The starting design is a 113-residue nanobody that sits against a helix, a short strand and the C-terminal tail of its target, a Stage 0 sporulation protein A homolog from Bacillota. All structures and effects on binding described here are computed, not measured.

Target: MNINEMTVLICDDSMFARKKLSMSISGFGVKAVYEAADGEEAVSKYKEFKPDVVFMDIIMPKVTGIEALKQIIAEDPDAKVIMASSVGTQSHLKDALKSGAVDFLQKPIADNDALNVLENVAKGVL

Starting design: QVQLQESGGGLVQPGGSLRLSCAASGTTFGDGRMGWYRQAPGKERELVASITYTGRTGYAESVEGRFTISRDNVKNTLYLQMNSLKPEDTAMYYCRDFFTKSWGQGTQVTVSS

Predicted starting complex, target first:
Amino acid sequence: MNINEMTVLICDDSMFARKKLSMSISGFGVKAVYEAADGEEAVSKYKEFKPDVVFMDIIMPKVTGIEALKQIIAEDPDAKVIMASSVGTQSHLKDALKSGAVDFLQKPIADNDALNVLENVAKGVL
Amino acid sequence: QVQLQESGGGLVQPGGSLRLSCAASGTTFGDGRMGWYRQAPGKERELVASITYTGRTGYAESVEGRFTISRDNVKNTLYLQMNSLKPEDTAMYYCRDFFTKSWGQGTQVTVSS
């Protein structure tokens, strides 16, 4: 598929980080960008929109990113969830990867890294 | 410390098959995605196949249907089965552990008549 046909969900409880990544991804020309501020909203919006790619922060209120990932994968084994990791979440990162996350990116997420992930999903190598 | 070692490369005729292996030493593989890259002379490395810890695979269009990636998390071994090889598959093939960001040394695959 092409980048301009992709839909993306961004899940981060930091409004600044979420809006920054959303602006970057919109700038790549994707079809739509959805946002979630916690894990409960992330699961709900995944079910509603079935985005092609999810960027999921590990630590979020209500439902954590790890719990949201597990719920999403249980409903859609083909879900493509990229974990957003910080220095303090490395042990959680291993759990996420074992639970079916397709990759991870170190926060703050650079534009090049986000684009590379989207391109690899579009190409079918992720 | 993880060190990756590829093997199984060689010279093969078009239409032939090879199976590449990648073994980790020192520890187990990382818990993340593993992949096979290749680099032809004068070109950049390209990701041709990847596999998650849970066994989900992805392939570049140029190799889909011909290459099969697999992993054995007990033996700490990554494989690439390459069938119906073409001259354009000639390259150095590298194993990568995406969690540790480790690379192997590479194994040469040459496809010529």
């Amino acid at each position: 598929m092409n980048i301009n046909e992709m839909t993306v969900l961004i899940c981060d409880d930091s409004m600044f980080a979420r809006k920054k990544l959303s602006m970057s991804i919109s700038g790549f020309g994707v079809k739509a960008v959805y946002e979630a501020a916690d894990g409960e909203e992330a699961v709900s919006k995944y079910k509603e929109f079935k985005p092609d790619v999810v960027f999921m922060d590990i630590i979020m209120p209500k439902v954590t990113g790890i719990e949201a990932l597990k719920q999403i994968i249980a409903e859609d084994p083909d879900a493509k969830v990229i974990m957003a990791s910080s220095v303090g979440t490395q042990s959680h990162l291993k759990d996420a990867l074992k639970s079916g996350a397709v990759d991870f990116l170190q926060k703050p997420i650079a534009d090049n890294d986000a684009l590379n992930v989207l391109e690899n999903v579009a190409k079918g190598v992720l | 410390q993880v060190q990756l070692q590829e093997s199984g490369g060689g010279l093969v005729q078009p239409g032939g098959s090879l199976r590449l292996s990648c073994a980790a030493s020192g520890t187990t593989f990382g818990d993340g995605r593993m992949g096979w890259y290749r680099q032809a002379p004068g070109k950049e490395r390209e990701l041709v196949a990847s596999i998650t810890y849970t066994g989900r695979t992805g392939y570049a269009e140029s190799v889909e249907g011909r290459f099969t990636i697999s992993r054995d998390n007990v033996k700490n071994t990554l494989y690439l089965q390459m069938n119906s090889l073409k001259p354009e598959d000639t390259a150095m093939y590298y194993c990568r552990d995406f969690f540790t960001k480790s690379w192997g040394q590479g194994t040469q695959v040459t496809v010529s008549s």

Numbering runs sequentially along each chain, without an antibody scheme. In the binder's CDR3, F99 lies against target L93, K94, L97 and F104. In CDR1, D31 touches target K94 and forms a salt bridge with K98, while binder R33 rests on target L126. In CDR2, T52 and Y53 meet target V102 and K98, respectively. CDR2 also hydrogen bonds to the target's backbone: S50 to V125, R56 to D78 and A79, and Y59, through its own backbone, to G124. Framework L47 leans on target V125.

Each candidate is made from the baseline, the best design so far, and is compared with it.

Applied to the baseline, Y53K is predicted to strongly disfavor binding. The CDR2 tyrosine lies against target K98, and with lysine in its place the binder has no reliable placement. A likely reason is that a ring suited to lying along a lysine gives way to a like charge. The edit is dropped.

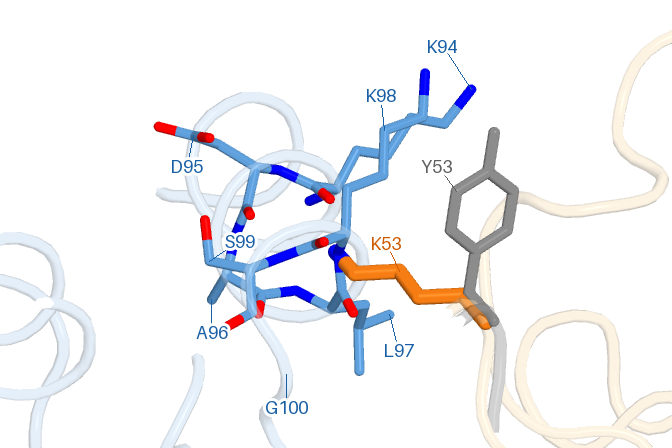
Y53K laid onto the earlier pose beside target K94 to G100, with the old side chain gray, the new one orange and target residues blue. The close-ups each come from a single predicted structure, whose polar contacts are dashed; the text goes by what most predictions agree on, which may be fewer bonds.

With F99V in place, predicted binding is much weaker than for the baseline. The CDR3 phenylalanine spans target L93, K94, L97 and F104, whereas the valine variant cannot be positioned with confidence. Valine is hydrophobic too, but probably too short to cover this patch. F99 stays.

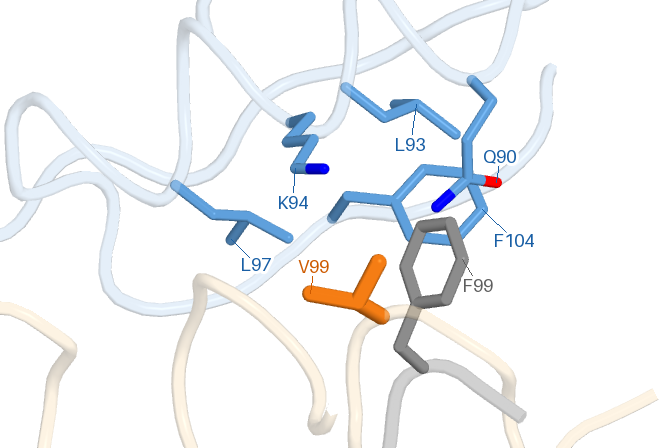
F99V with target Q90, L93, K94, L97 and F104.

S50V/G58A against the baseline gives a large predicted advantage to the baseline. Both CDR2 positions face the target's tail, where S50 bonds to the backbone of target V125 and G58 grazes target G124 and V125. The variant finds no dependable pose. Valine removes a hydroxyl and alanine adds bulk, so either could be responsible, and neither is kept.

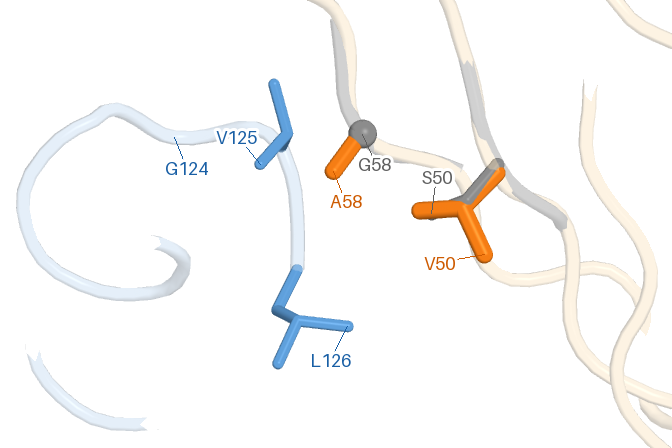
S50V/G58A laid onto the earlier pose, with target G124, V125 and L126.

According to the prediction, the T28G/R33L variant binds the target far better than the baseline. In CDR1, position 28 makes no lasting contact before or after. L33 keeps the arginine's contact with target L126 and adds D103. A compact nonpolar side chain may suit the neighboring target leucine better than a long charged one, though glycine could also help by letting the loop relax. The pair becomes the baseline.

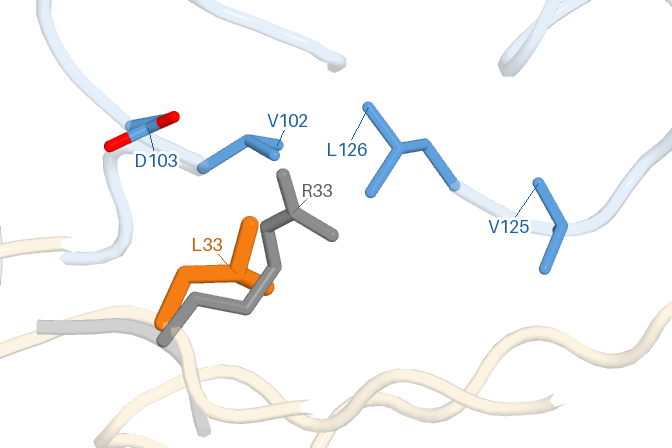
R33L with target V102, D103, V125 and L126.

G28T/Y53F/F99Y may, by the prediction, render the binder much less potent at binding than the baseline. T28 has no steady contact, F53 still meets target K98, and Y99 holds target L93, K94 and L97 but loses F104. Target L126 also passes from binder L33 to L47. These shifts do not single out a culprit, and the set is dropped.

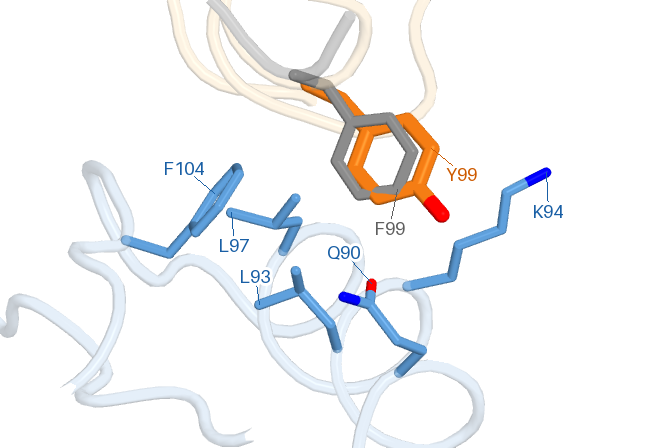
F99Y with target Q90, L93, K94, L97 and F104.

Applied to the baseline, S50Y strongly disfavors modelled binding. The serine's hydrogen bond to the backbone of target V125 gives way to an uncertain pose. Tyrosine also carries a hydroxyl, but at the end of a large ring that probably cannot fit so close to the tail. S50 stays.

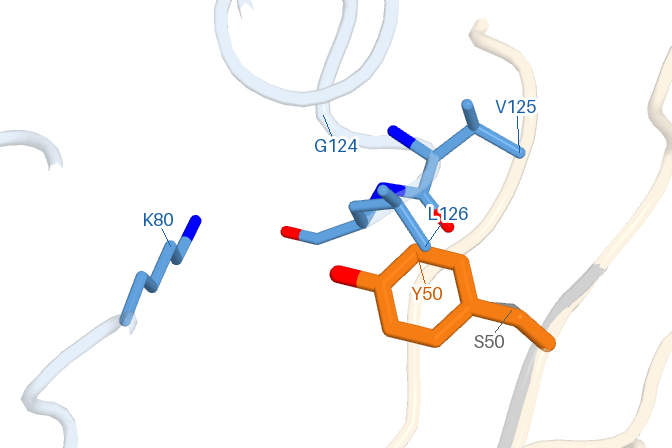
S50Y laid onto the earlier pose, with target K80, G124, V125 and L126.

With Y53F/R56L in place, binding is expected to be much weaker than for the baseline. In the baseline, Y53 rests on target K98 and R56 bonds to the backbone of target P77 and A79. The variant has no trustworthy placement. Leucine's side chain cannot donate hydrogen bonds, which may explain this, but the lost tyrosine hydroxyl could matter too. Both edits are discarded.

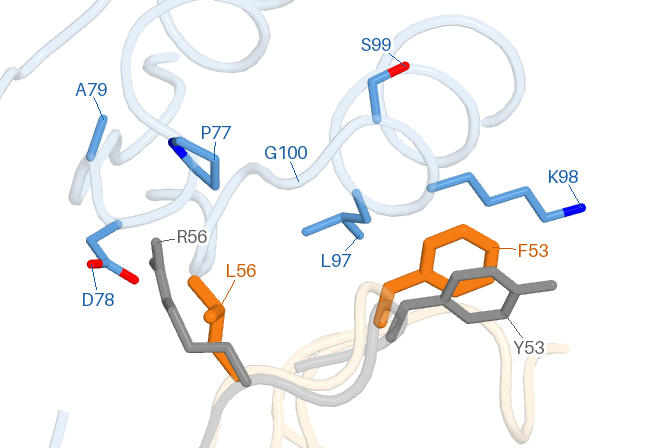
Y53F/R56L laid onto the earlier pose, with target P77 to A79 and L97 to G100.

Comparing S50T/Y53F/F99I with the baseline, the computed advantage goes to the baseline by a wide margin. T50 keeps the bond to target V125 and also touches L126, and F53 stays on target K98. I99 reaches target L97 and F104 but no longer L93 or K94, and binder R56 loses its bond to target P77. Poorer coverage of the helix is a plausible cause, in line with F99V, though it is not isolated here. None of the edits is kept.

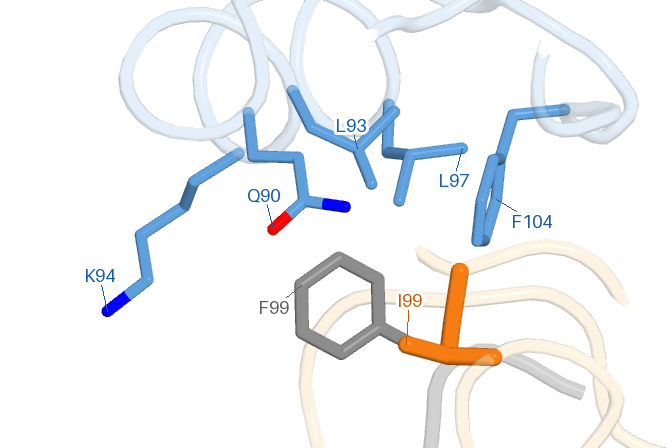
F99I with target Q90, L93, K94, L97 and F104.

According to the prediction, the G32I/F99Q variant binds worse than the baseline. In CDR1, I32 loses the glycine's faint contact with target L97, while Q99 only brushes target Q90, L93 and F104. Binder L33 leaves target D103 and L126, and binder M34, L47 and R56 pick up target L97, L126 and K80, respectively. The new contacts apparently do not make up for those lost, and the baseline stands.

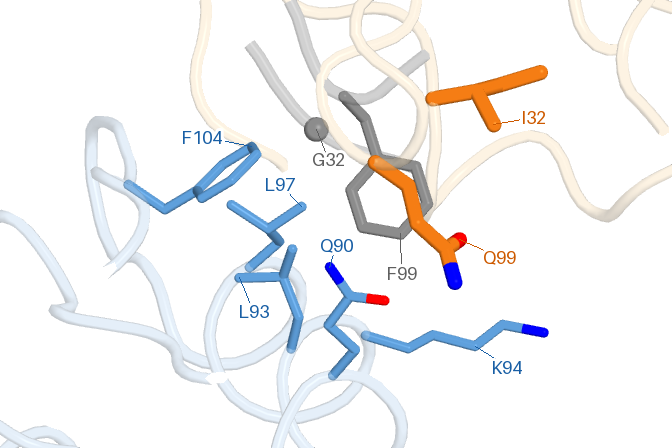
G32I/F99Q with target Q90, L93, K94, L97 and F104.

R56Y may leave the binder far less potent than the baseline in modelled binding. Arginine bonds to the backbone of target P77 and A79, and with tyrosine no convincing complex emerges. A rigid ring with one hydroxyl is probably a poor substitute for a flexible side chain that can donate to several carbonyls. R56 stays.

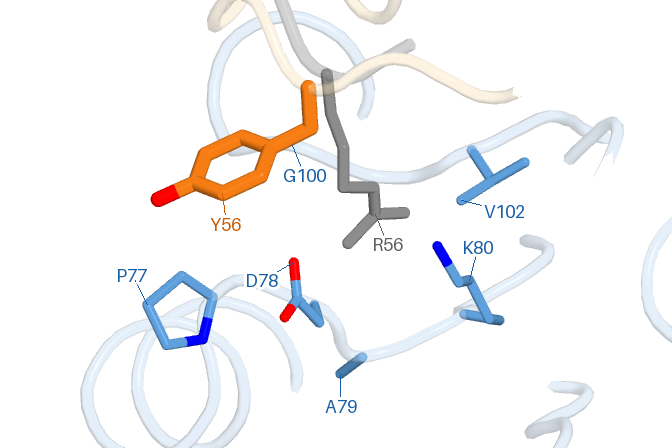
R56Y with target P77 to K80, G100 and V102.

Applied to the baseline, S50G is computed to disfavor binding heavily. Glycine removes the side chain that bonds to target V125, and the pose becomes unreliable. Since shrinking this residue is no better tolerated than enlarging it to tyrosine, the position seems to need a hydroxyl on a short side chain. The edit is dropped.

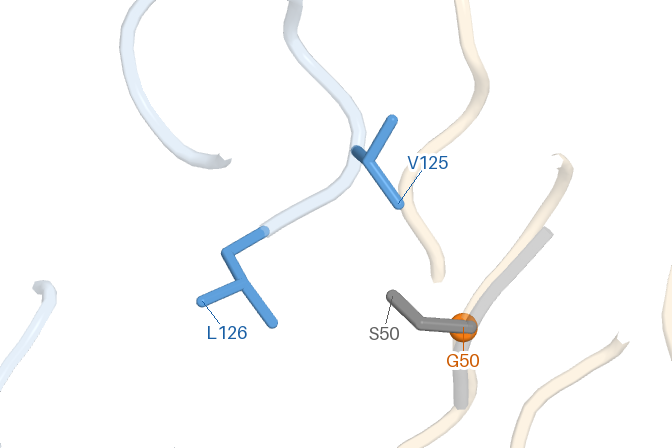
S50G with target V125 and L126.

With M34V in place, predicted binding is much weaker than for the baseline. Neither residue at this CDR1 position makes steady contact with the target. Yet binder D31 loses the salt bridge it now makes with target K94, and binder L33 loses target D103. Methionine may support the loop's shape in a way that the shorter, branched valine cannot. M34 stays.

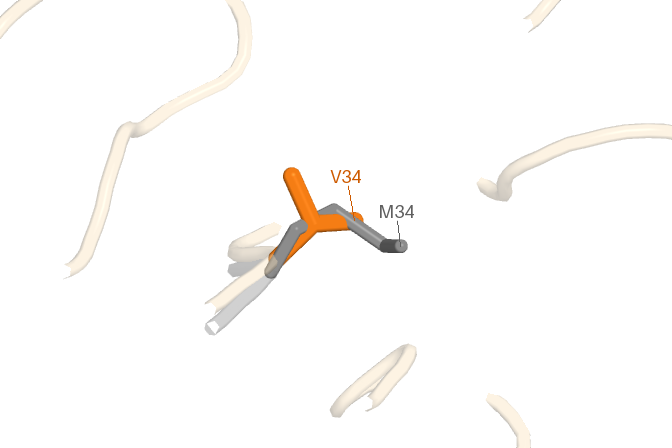
M34V, with no target residue close enough to draw.

F99Y against the baseline gives the predicted advantage to the variant. Tyrosine covers the same target residues as phenylalanine, L93, K94, L97 and F104, so the contacts alone do not explain the gain. It may help to keep the ring while offering a hydroxyl at the patch's polar edge. F99Y joins the baseline, which suggests that the earlier loss with G28T/Y53F/F99Y comes from the other edits or from the combination.

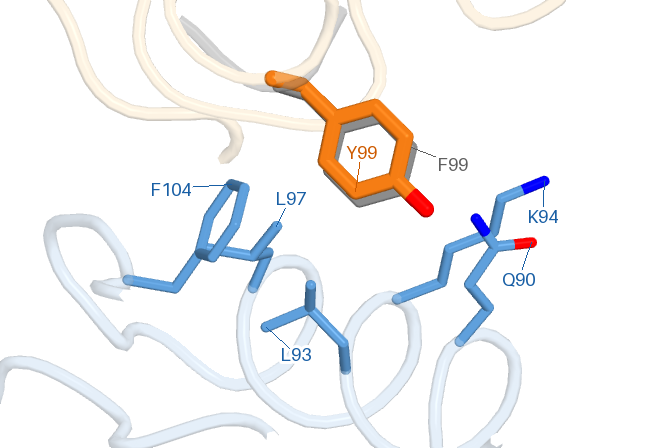
F99Y with target Q90, L93, K94, L97 and F104.

According to the prediction, the G30F/D31L/L33P variant binds better than the baseline. F30 lies across target K94, L97 and K98, where glycine has no steady contact. L31 gives up the aspartate's salt bridge to target K94, and P33 meets target L97 and V102 instead of D103 and L126. Elsewhere, binder K101 gains a salt bridge to target D103 and a hydrogen bond to the backbone of F104. Binder L47 gains target L126, and R56 loses a backbone bond to target D78. CDR1 seems to trade a charge pair for broader nonpolar contact, though no single edit can be credited. All are carried forward.

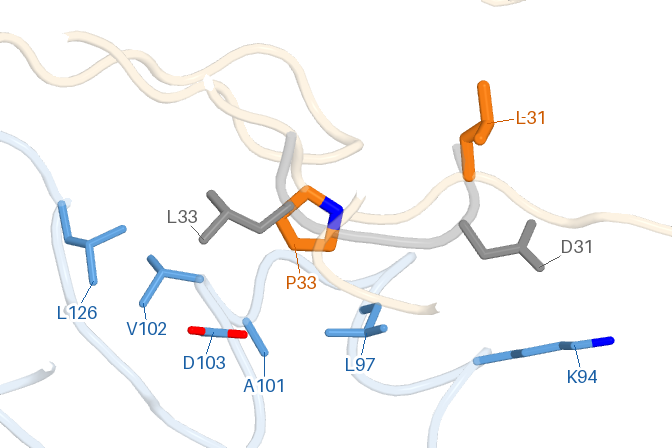
D31L/L33P with target K94, L97, A101, V102, D103 and L126.

F30L may make the binder much less potent than the baseline in computed binding. The phenylalanine's contacts with target K94, L97 and K98 all disappear, and binder L31 touches target K94 instead. Hydrophobicity alone appears insufficient, perhaps because leucine lacks the ring's reach and flat face. F30 stays.

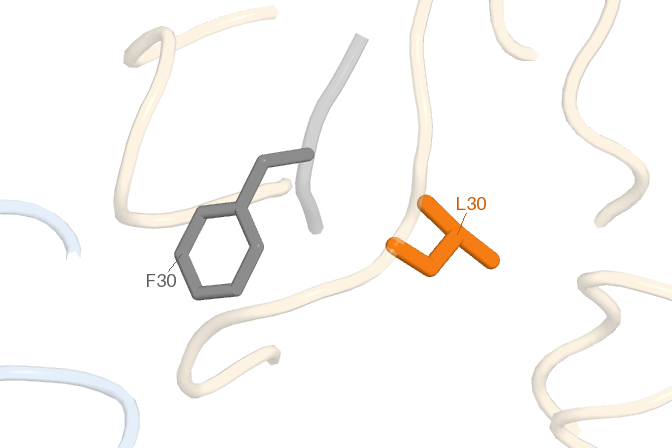
F30L with the old binder laid onto the new pose and no target residue close enough to draw.

Applied to the baseline, G58A is predicted to strongly disfavor binding. Glycine only skims target G124 and V125, yet with alanine the binder's placement is uncertain. There may be no room for a methyl group, or the backbone may need glycine's flexibility. The edit is dropped, and it shows that the earlier S50V/G58A result cannot be pinned on valine.

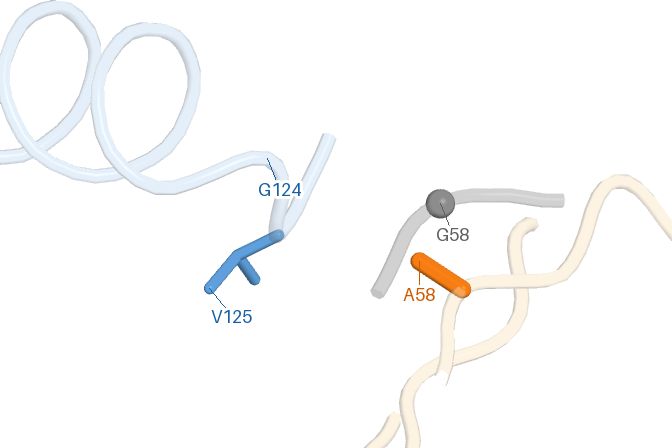
G58A with target G124 and V125.

With F30H in place, modelled binding is much weaker than for the baseline. Histidine keeps contact with target K94 but loses L97 and K98. Its smaller, more polar ring is probably a poorer match for a surface made of leucine and the hydrocarbon stems of lysines. F30 is retained.

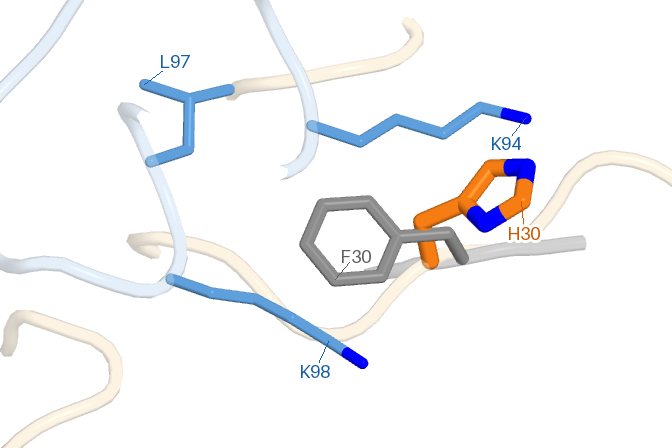
F30H with target K94, L97 and K98.

The best design overall carries T28G/G30F/D31L/R33P/F99Y. It is predicted to bind far better than the start, with a confidently modelled interface.

Final design: QVQLQESGGGLVQPGGSLRLSCAASGTGFFLGPMGWYRQAPGKERELVASITYTGRTGYAESVEGRFTISRDNVKNTLYLQMNSLKPEDTAMYYCRDFYTKSWGQGTQVTVSS

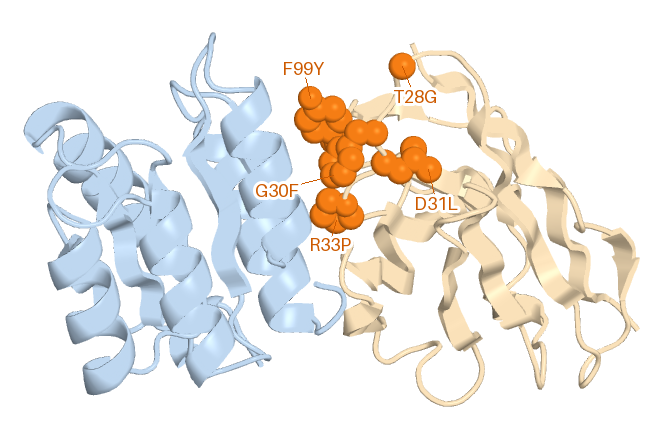
The whole final complex, with the target pale blue, the binder pale orange and the side chains that differ from the start as orange spheres.

The predictions favor a binder that covers the target's helix from L93 to K98 with aromatic rings. Binder position 30 does better with phenylalanine than with leucine or histidine. Position 99 does best with tyrosine, which in the final design also hydrogen bonds to target Q90, while every candidate with a nonaromatic residue there falls behind. Binder Y53 is best left against target K98: lysine is disfavored, and phenylalanine appears only in losing combinations.

Around the target's strand, the favored design places binder P33 and T52 against target V102, and binder F98 against target D103. Binder K101 supplies a positive charge for target D103 and a hydrogen bond to the backbone of target F104.

At the target's tail and the loop from P77 to A79, the predictions favor keeping the original chemistry: a small hydroxyl at binder position 50, arginine at 56, glycine at 58, the backbone bond from Y59, and nonpolar L47 against target V125 and L126. They argue against adding bulk at 50 or 58, removing the hydrogen bond donors at 50 or 56, and assuming that binder M34 is free to change because it makes no steady contact.